Side-chain choices in a minibinder against a DUF6299 protein

A site built mostly from β-strands poses a mixed chemical problem. Exposed backbone groups need hydrogen-bond partners, nonpolar side chains favor burial, and any polar group that a binder covers must be compensated for the water it loses. Here the site belongs to a DUF6299 domain-containing protein from Streptomyces, and the binder is a 67-residue minibinder.

The target sequence, which may be one domain of the protein: MWFSRAVGAAVCAAMMLTAPSASAAAWSYSYVTIDARGHVAEDGTLTLSGTYRCDKTSGPVYLASNIRQSHSRVTYAVNGATVVCDGDEHEWVHTNRAQPGRHRAGPASVKVNLMELRTGINGLPTPYWHAKREQDITLVEGTPPVQD

The starting binder: MEKYYFFELKDDKLFIVIIYPSPERGGKEVIEVSIYDKNGLVFSGKVSRKKLKKILKKYDYEILDDN

Modelled complex:
Amino acid sequence: MWFSRAVGAAVCAAMMLTAPSASAAAWSYSYVTIDARGHVAEDGTLTLSGTYRCDKTSGPVYLASNIRQSHSRVTYAVNGATVVCDGDEHEWVHTNRAQPGRHRAGPASVKVNLMELRTGINGLPTPYWHAKREQDITLVEGTPPVQD
Amino acid sequence: MEKYYFFELKDDKLFIVIIYPSPERGGKEVIEVSIYDKNGLVFSGKVSRKKLKKILKKYDYEILDDN
Repeated sequence: MWFSRAVGAAVCAAMMLTAPSASAAAWSYSYVTIDARGHVAEDGTLTLSGTYRCDKTSGPVYLASNIRQSHSRVTYAVNGATVVCDGDEHEWVHTNRAQPGRHRAGPASVKVNLMELRTGINGLPTPYWHAKREQDITLVEGTPPVQD
Repeated sequence: MEKYYFFELKDDKLFIVIIYPSPERGGKEVIEVSIYDKNGLVFSGKVSRKKLKKILKKYDYEILDDN
């Protein structure tokens, strides 16, 4: 009962996302989303996914994902790679094999960093976060559906 | 293909790990680690994959690709 109220209040953010004001929709800014469902196959393979957008870059940009579940104190880096920042929205999909049983269907905490390494004034790389998102998701058993 | 992993440490420090493709007979595995804080680069160095695993384990971190 109490848990349902808290979840309901948190989910009110969906109303903000589904009824964007014209001003919010007009902004050109960097973001990352994390799909509410991820997948853990019987063989231990994890799949996480979402979207991102970034632009106005002078150095390489990286998208990297980490996952943790409450039955373990370990946070796992699932994947990370350079990504295209061209002002358009793109999908990201991180698939990686874990030891079977290490991750379980159910709640998981996922964090994604969308970060650029810019050359600083002193010539050394300096991190710039285009976006950073941490979100509870649900891992479901199986593999994601094949895209048609 | 190079892969990049971010681990947030205390005080908003971050380090980036580059994992090179490592043929077992082709040579030593060299993994570049850089640590940044809000002021920029704090540390840059090269470590073996085994040493990196030990360091990450102290912070309760692991990389799934680390075979």

The structures and binding effects described here, however plausible, are computed predictions and not measurements. Every mutation is made in the binder, and each design is built from and compared with the current lead, the best design up to that point.

The first design carries Asn67→Glu, at a terminal loop residue with no lasting target contact. Is it true that this variant and the starting binder bind about equally? It is, according to the prediction. Glu67 also finds no steady partner, and although binder Glu62 loses its salt bridge to target Arg102, no cost is apparent. The starting binder remains the current lead.

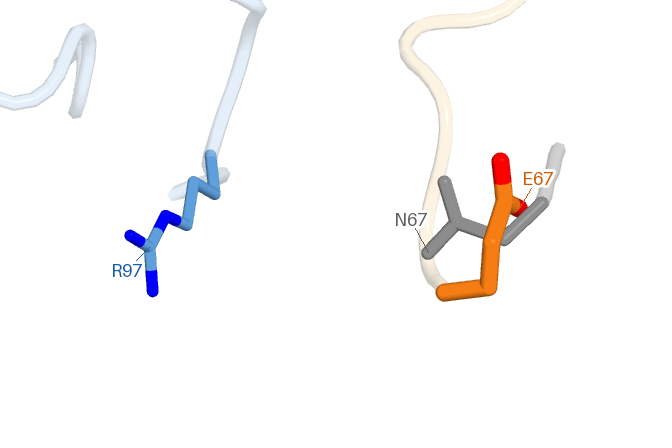
Asn67→Glu is shown near target Arg97, with the old side chain in gray, the new one in orange and the target in blue. The close-ups each come from a single predicted structure, whose polar contacts are dashed; a bond that most other predictions lack is treated as absent in the text.

The next design combines Phe7→Val, Leu14→Phe and Asp60→Asn. Strand residues Phe7 and Leu14 rest on target Ala77 and Trp129, respectively, while loop residue Asp60 forms a salt bridge with target Arg73 and a backbone hydrogen bond with Thr75. Do these mutations weaken binding? No, predicted binding looks unaffected, and they are not kept. Val7 loses Ala77 and Asn60 keeps only the backbone bond, but Phe14 spreads over target Met115, Pro127 and Trp129, so gains may offset losses.

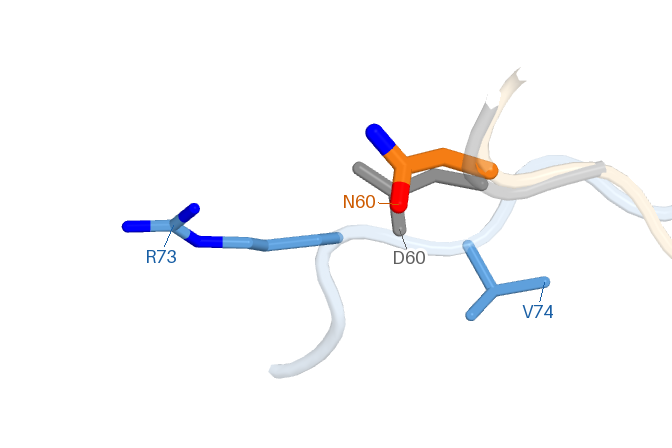
Asp60→Asn is shown with target Arg73 and Val74.

Tyr4→Phe removes a hydroxyl from a first-strand residue that lies against target Tyr62 and pairs its backbone with Gly80. Is it true that this would impair recognition? No, recognition is predicted to improve, and this design becomes the current lead. Phe4 keeps both contacts and adds target Ala64 and Met115. Binder Tyr36 also trades contact with target Leu117 for a hydrogen bond to the Pro125 backbone. A plain ring probably suits this largely nonpolar patch because it has no hydroxyl to strip of water.

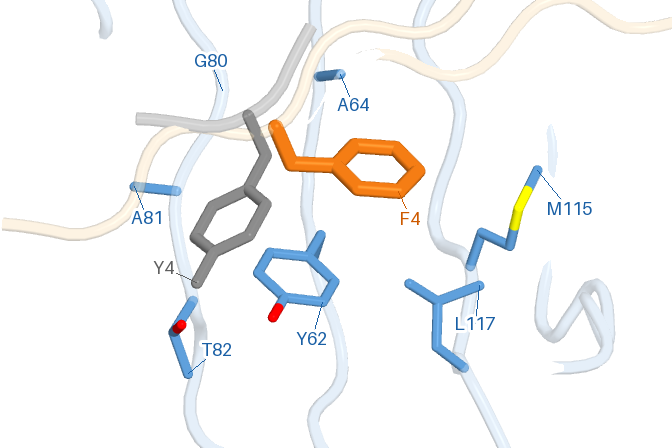
Tyr4→Phe is shown with target Tyr62, Ala64, Gly80, Met115 and Leu117.

Lys10→Pro, Phe15→Ile and Tyr61→Leu alter three strand residues, of which only Tyr61 steadily touches the target, at Thr75. Where does this variant stand relative to the current lead? It is level in predicted binding and is set aside. Leu61 only grazes target Val74 and Thr75, and the other two stay out of the interface, suggesting that these side chains contribute little.

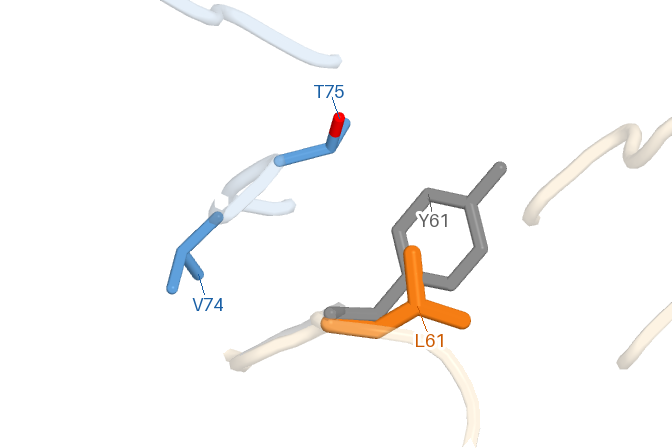
Tyr61→Leu is shown beside target Val74 and Thr75.

Another design joins Tyr5→Phe, Ile18→Tyr and Ile63→Val, all in strands. Tyr5 lies on target Ala77 and Asn79, while Ile18 brushes target Leu117 and Ile63 brushes Ala77. Would these mutations tighten or loosen the grip? They are predicted to loosen it and are dropped. Phe5 adds target Val78, Tyr18 has no steady partner, and Val63 still skims Ala77. Binder Tyr36 regains target Leu117 but loses its hydrogen bond to Pro125. These shifts do not clearly explain the decline, and no single mutation can be blamed.

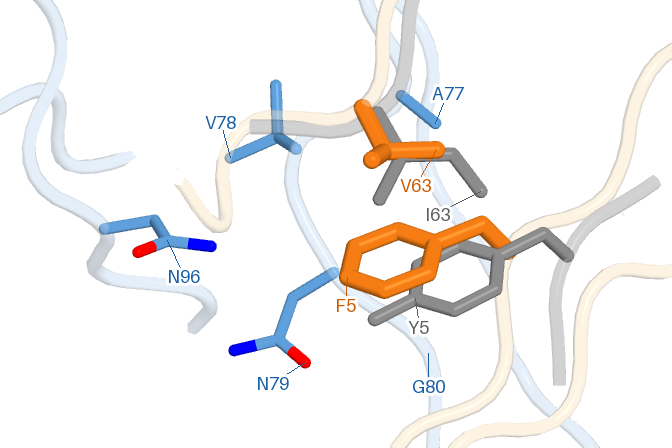
Tyr5→Phe and Ile63→Val are shown with target Ala77, Val78, Asn79, Gly80 and Asn96.

Tyr61→Leu now comes alone, removing the fifth-strand ring that rests on target Thr75. Would this variant bind better or worse than the current lead? Neither, as computed binding is about the same, and the lead is unchanged. Leu61 again makes only light contact with target Val74 and Thr75, so the ring appears dispensable.

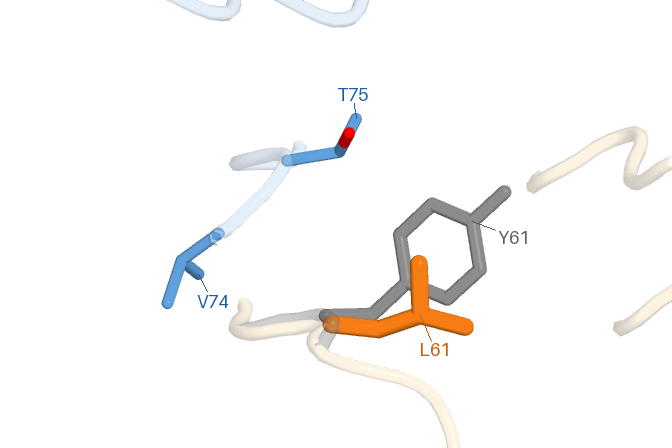
Tyr61→Leu is shown with target Val74 and Thr75.

Phe6→Pro, Phe15→Ile and Val42→Lys come together. In the first strand, Phe6 touches target Asn113, Met115 and Trp129, and its backbone hydrogen-bonds to Asn66. The other two strand residues have no steady target contact. True or false: this variant and the current lead bind about equally? False. The variant is predicted to bind better and becomes the current lead, with all three mutations.

Pro6 sits against target Ala64, Asn113 and Met115 without the Asn66 bond, and binder Leu14 gains target Pro127. Ile15 and Lys42 remain outside the interface. Proline's compact nonpolar ring may fit this surface well while restraining the backbone, but no design isolates its contribution.

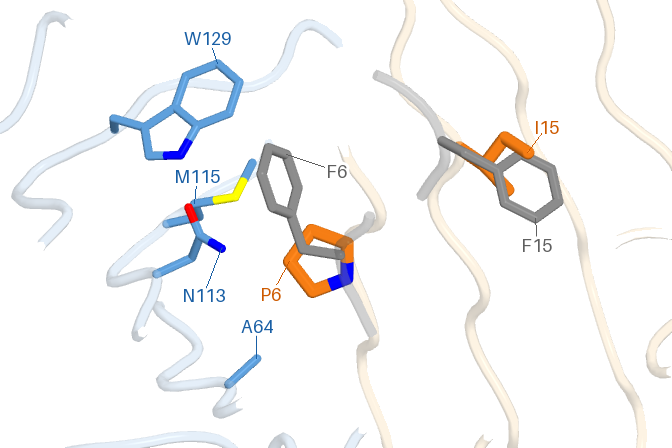
Phe6→Pro and Phe15→Ile are shown with target Ala64, Asn113, Met115 and Trp129.

Asp60→Glu lengthens the acidic loop residue that forms a salt bridge with target Arg73. Does it weaken binding? No, modelled binding looks unaffected, and the lead keeps Asp60. Glu60 loses the salt bridge but still touches Arg73 and pairs its backbone with target Thr75, which suggests that the charge pair adds little.

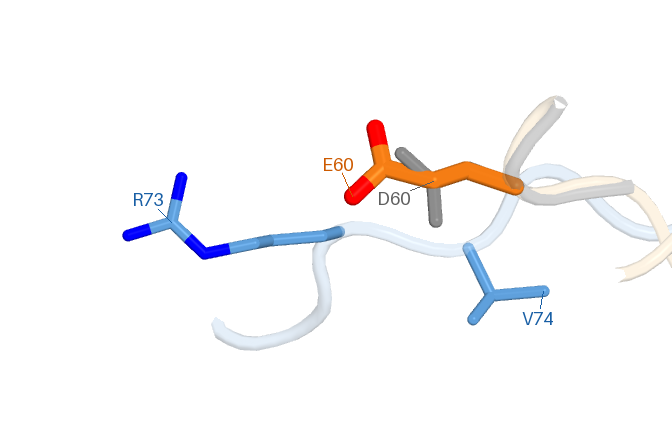
Asp60→Glu is shown beside target Arg73 and Val74.

Asp60→Phe removes the charge facing target Arg73 altogether. Would recognition be impaired? No, it is predicted to hold steady, and the lead stands. Phe60 lies against Arg73 and retains the backbone bond to target Thr75. Every residue tried here preserves that bond, which may explain the tolerance.

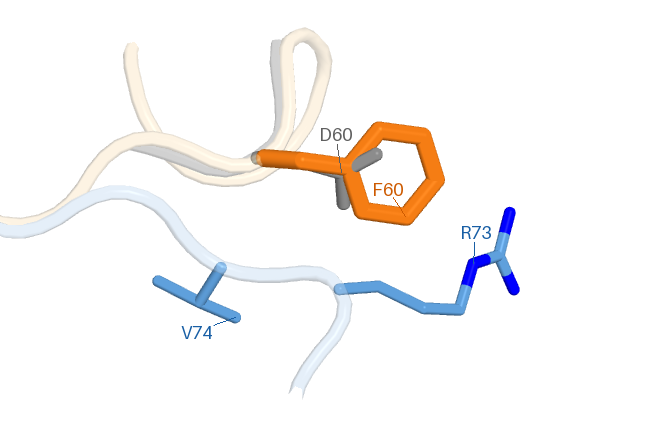
Asp60→Phe is shown with target Arg73 and Val74.

The next design carries Glu2→Ile, Pro6→Thr and Asp66→Thr. Loop residue Glu2 touches and hydrogen-bonds to target Tyr62, Pro6 meets target Ala64, Asn113 and Met115, and loop residue Asp66 grazes target Asn96. Where does this variant stand against the current lead? It falls far behind in predicted binding and is discarded.

Ile2 gives up Tyr62 and only brushes target Gly80, while Thr66 has no steady partner. Thr6 hydrogen-bonds to target Asn66 and Asn113 but leaves Ala64 and Met115. Elsewhere, binder Ile16 gains Met115, and binder Glu62 loses its salt bridge to target Arg102. The new polar bonds may not repay the lost packing, though the mutations' effects cannot be separated.

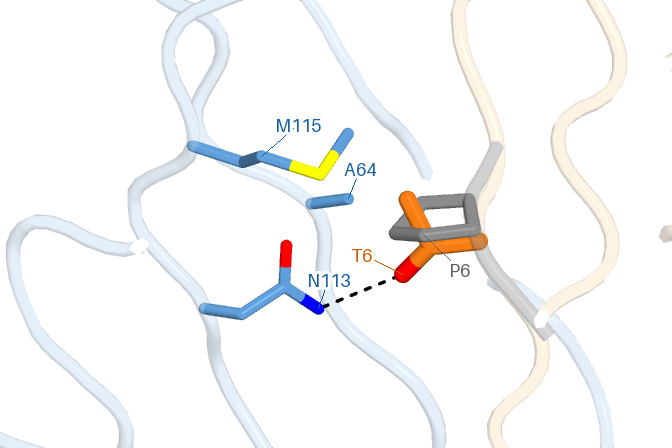
Pro6→Thr is shown with target Ala64, Asn113 and Met115.

Glu2→Arg, Phe7→Glu and Asp66→Gly replace residues that, respectively, bond to target Tyr62, cover Ala77 and skim Asn96. Would they tighten or loosen the grip? They are predicted to loosen it greatly, and none is kept. The variant cannot be placed reliably on the target, so its contacts are unknown. Valine at position 7 is tolerated in an earlier combination, so a charge beside nonpolar Ala77 is a likelier problem than loss of the ring. Replacing Glu2 could also contribute.

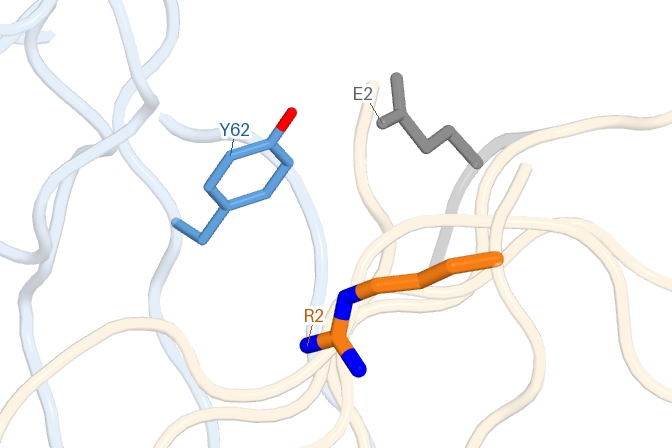
Glu2→Arg is shown near target Tyr62, with the variant superimposed on the current lead's pose.

Gly26→Asp and Asn39→Lys lie in loops and Lys50→Ser in the helix, all at positions without steady target contact. Would this variant bind better or worse than the current lead? It is expected to bind about the same and is not carried forward. The new residues also stay clear of the target, probably leaving the altered charges too remote to matter.

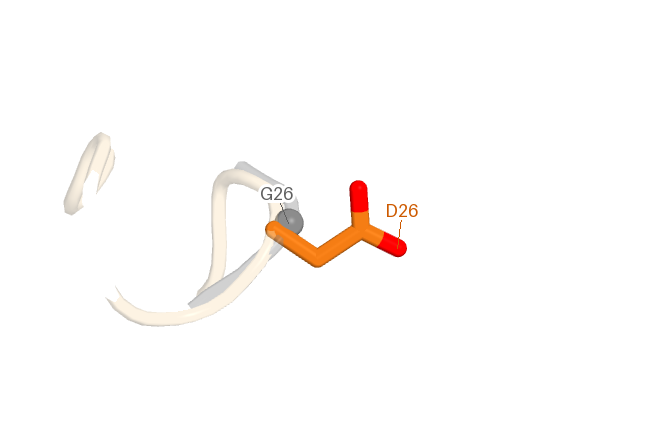
Gly26→Asp is shown, with no target residue near enough to draw.

Asn67→Ile puts a nonpolar side chain at the binder's terminus, where asparagine has no regular target partner. Is it true that this variant and the current lead bind about equally? Yes, they are predicted to, and the lead stays. Like glutamate before it, Ile67 forms no lasting contact, so the choice here seems unimportant.

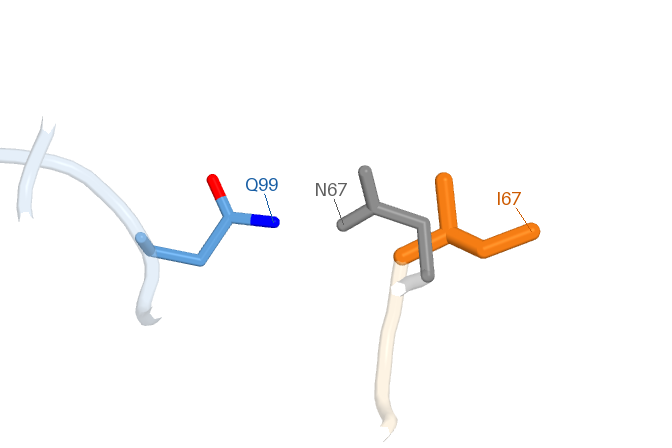
Asn67→Ile is shown near target Gln99.

Phe4→Met, Leu64→Tyr and Asp65→Tyr change both ends of the chain. In the current lead, Phe4 contacts target Tyr62, Met115 and Leu117. Loop residue Leu64 nestles among target Tyr76, Val78, Asn96 and Ala98 and pairs its backbone with Ala77, while Asp65 brushes Asn96. Do these mutations weaken binding? Yes, the predicted loss is large, and they are dropped. No dependable bound arrangement emerges to show new contacts. Methionine may cover its patch less well than a flat ring, and tyrosine may crowd the space that leucine fills, but neither is tested alone.

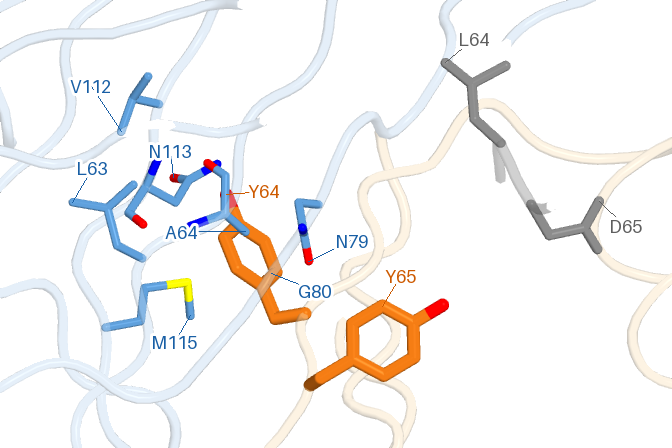
Leu64→Tyr and Asp65→Tyr are shown with the variant superimposed on the current lead's pose, along with target residues including Ala64, Asn79, Gly80, Asn113 and Met115.

Tyr61→Gln swaps the ring lying on target Thr75 for a flexible amide. Is it true that this would impair recognition? No, computed recognition stays steady, and the lead is retained. Gln61 lightly touches target Val74 and Thr75, and binder Glu8 gains a hydrogen bond to target Asn113. Position 61 seems to accept polar and nonpolar residues alike.

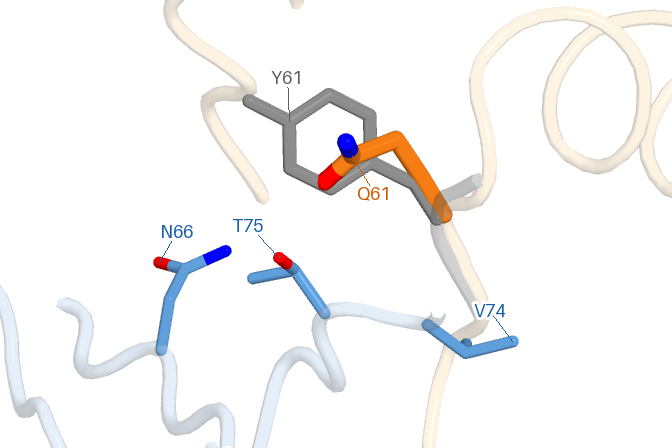
Tyr61→Gln is shown with target Asn66, Val74 and Thr75.

Tyr61→Thr replaces the same ring over target Thr75 with a short, β-branched side chain. Would it tighten or loosen the grip? Likely neither, by the prediction, so the lead keeps Tyr61. Thr61 just reaches target Val74 and Thr75, and the backbone of binder Pro6 gains a hydrogen bond to target Asn66. Backbone pairing on either side of position 61 probably holds this strand in place.

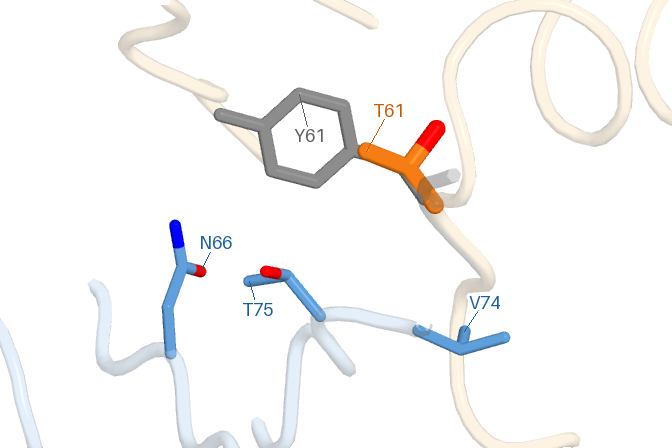
Tyr61→Thr is shown with target Asn66, Val74 and Thr75.

Tyr36→Phe alters a third-strand residue that rests on target Pro125 and Pro127 and hydrogen-bonds to the Pro125 backbone. Would this variant bind better or worse than the current lead? Predicted binding is about the same, and the mutation is not adopted. Phe36 keeps only the Pro127 contact, so the hydrogen bond may be worth little more than one made with water.

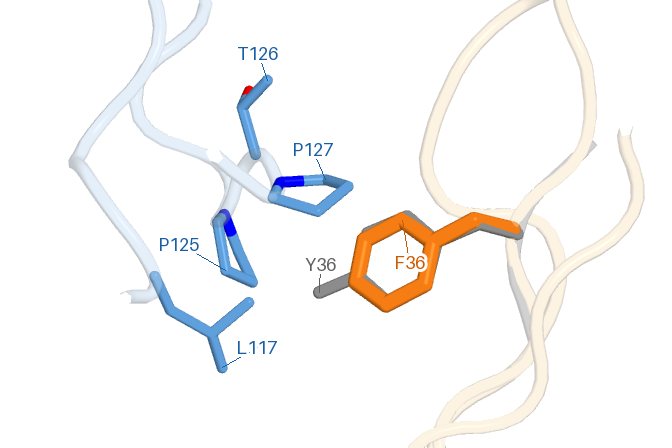
Tyr36→Phe is shown with target Leu117, Pro125, Thr126 and Pro127.

The best design of the series carries Tyr4→Phe, Phe6→Pro, Phe15→Ile and Val42→Lys. Its interface is modelled with confidence, and it is predicted to bind far better than the starting binder.

Its sequence: MEKFYPFELKDDKLIIVIIYPSPERGGKEVIEVSIYDKNGLKFSGKVSRKKLKKILKKYDYEILDDN

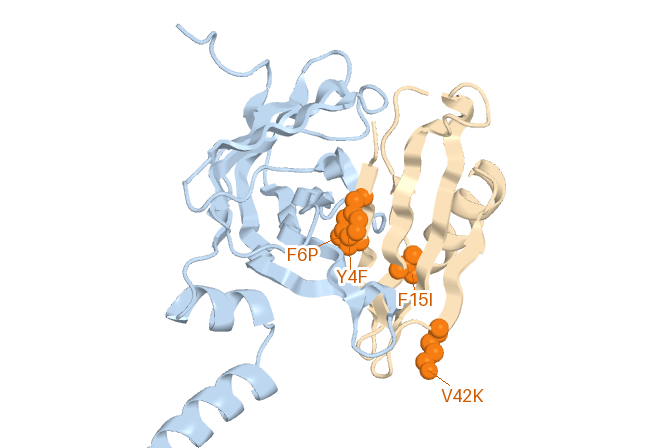
The whole final complex is shown with the target in pale blue, the binder in pale orange and the side chains that differ from the start as orange spheres.

The predictions favor a binder that combines backbone pairing with well-fitted nonpolar side chains. Binder position 4 pairs with target Gly80, and positions 60, 62 and 64 pair along target Thr75 and Ala77. The clearest preference is for phenylalanine over tyrosine at position 4, against target Tyr62 and Met115. Combined mutations give less direct support for compact proline at 6, leucine at 64 and hydrogen-bonding glutamate at 2. Binder Tyr5 and Phe7 cover target Ala77, and nonpolar or aromatic residues at 14 and 36 cover the region around target Pro127. Binder Glu8 forms salt bridges with target Lys111 and Lys132, as binder Glu62 does with target Arg102, though neither glutamate is varied.

Binder positions 60, 61 and 67 accept diverse side chains without predicted gain or loss. The changes to avoid, with the caution that each is seen only alongside others, are a polar residue at 6, a charge at 7, the loss of Glu2 or of the ring at 4, and a bulky aromatic at 64.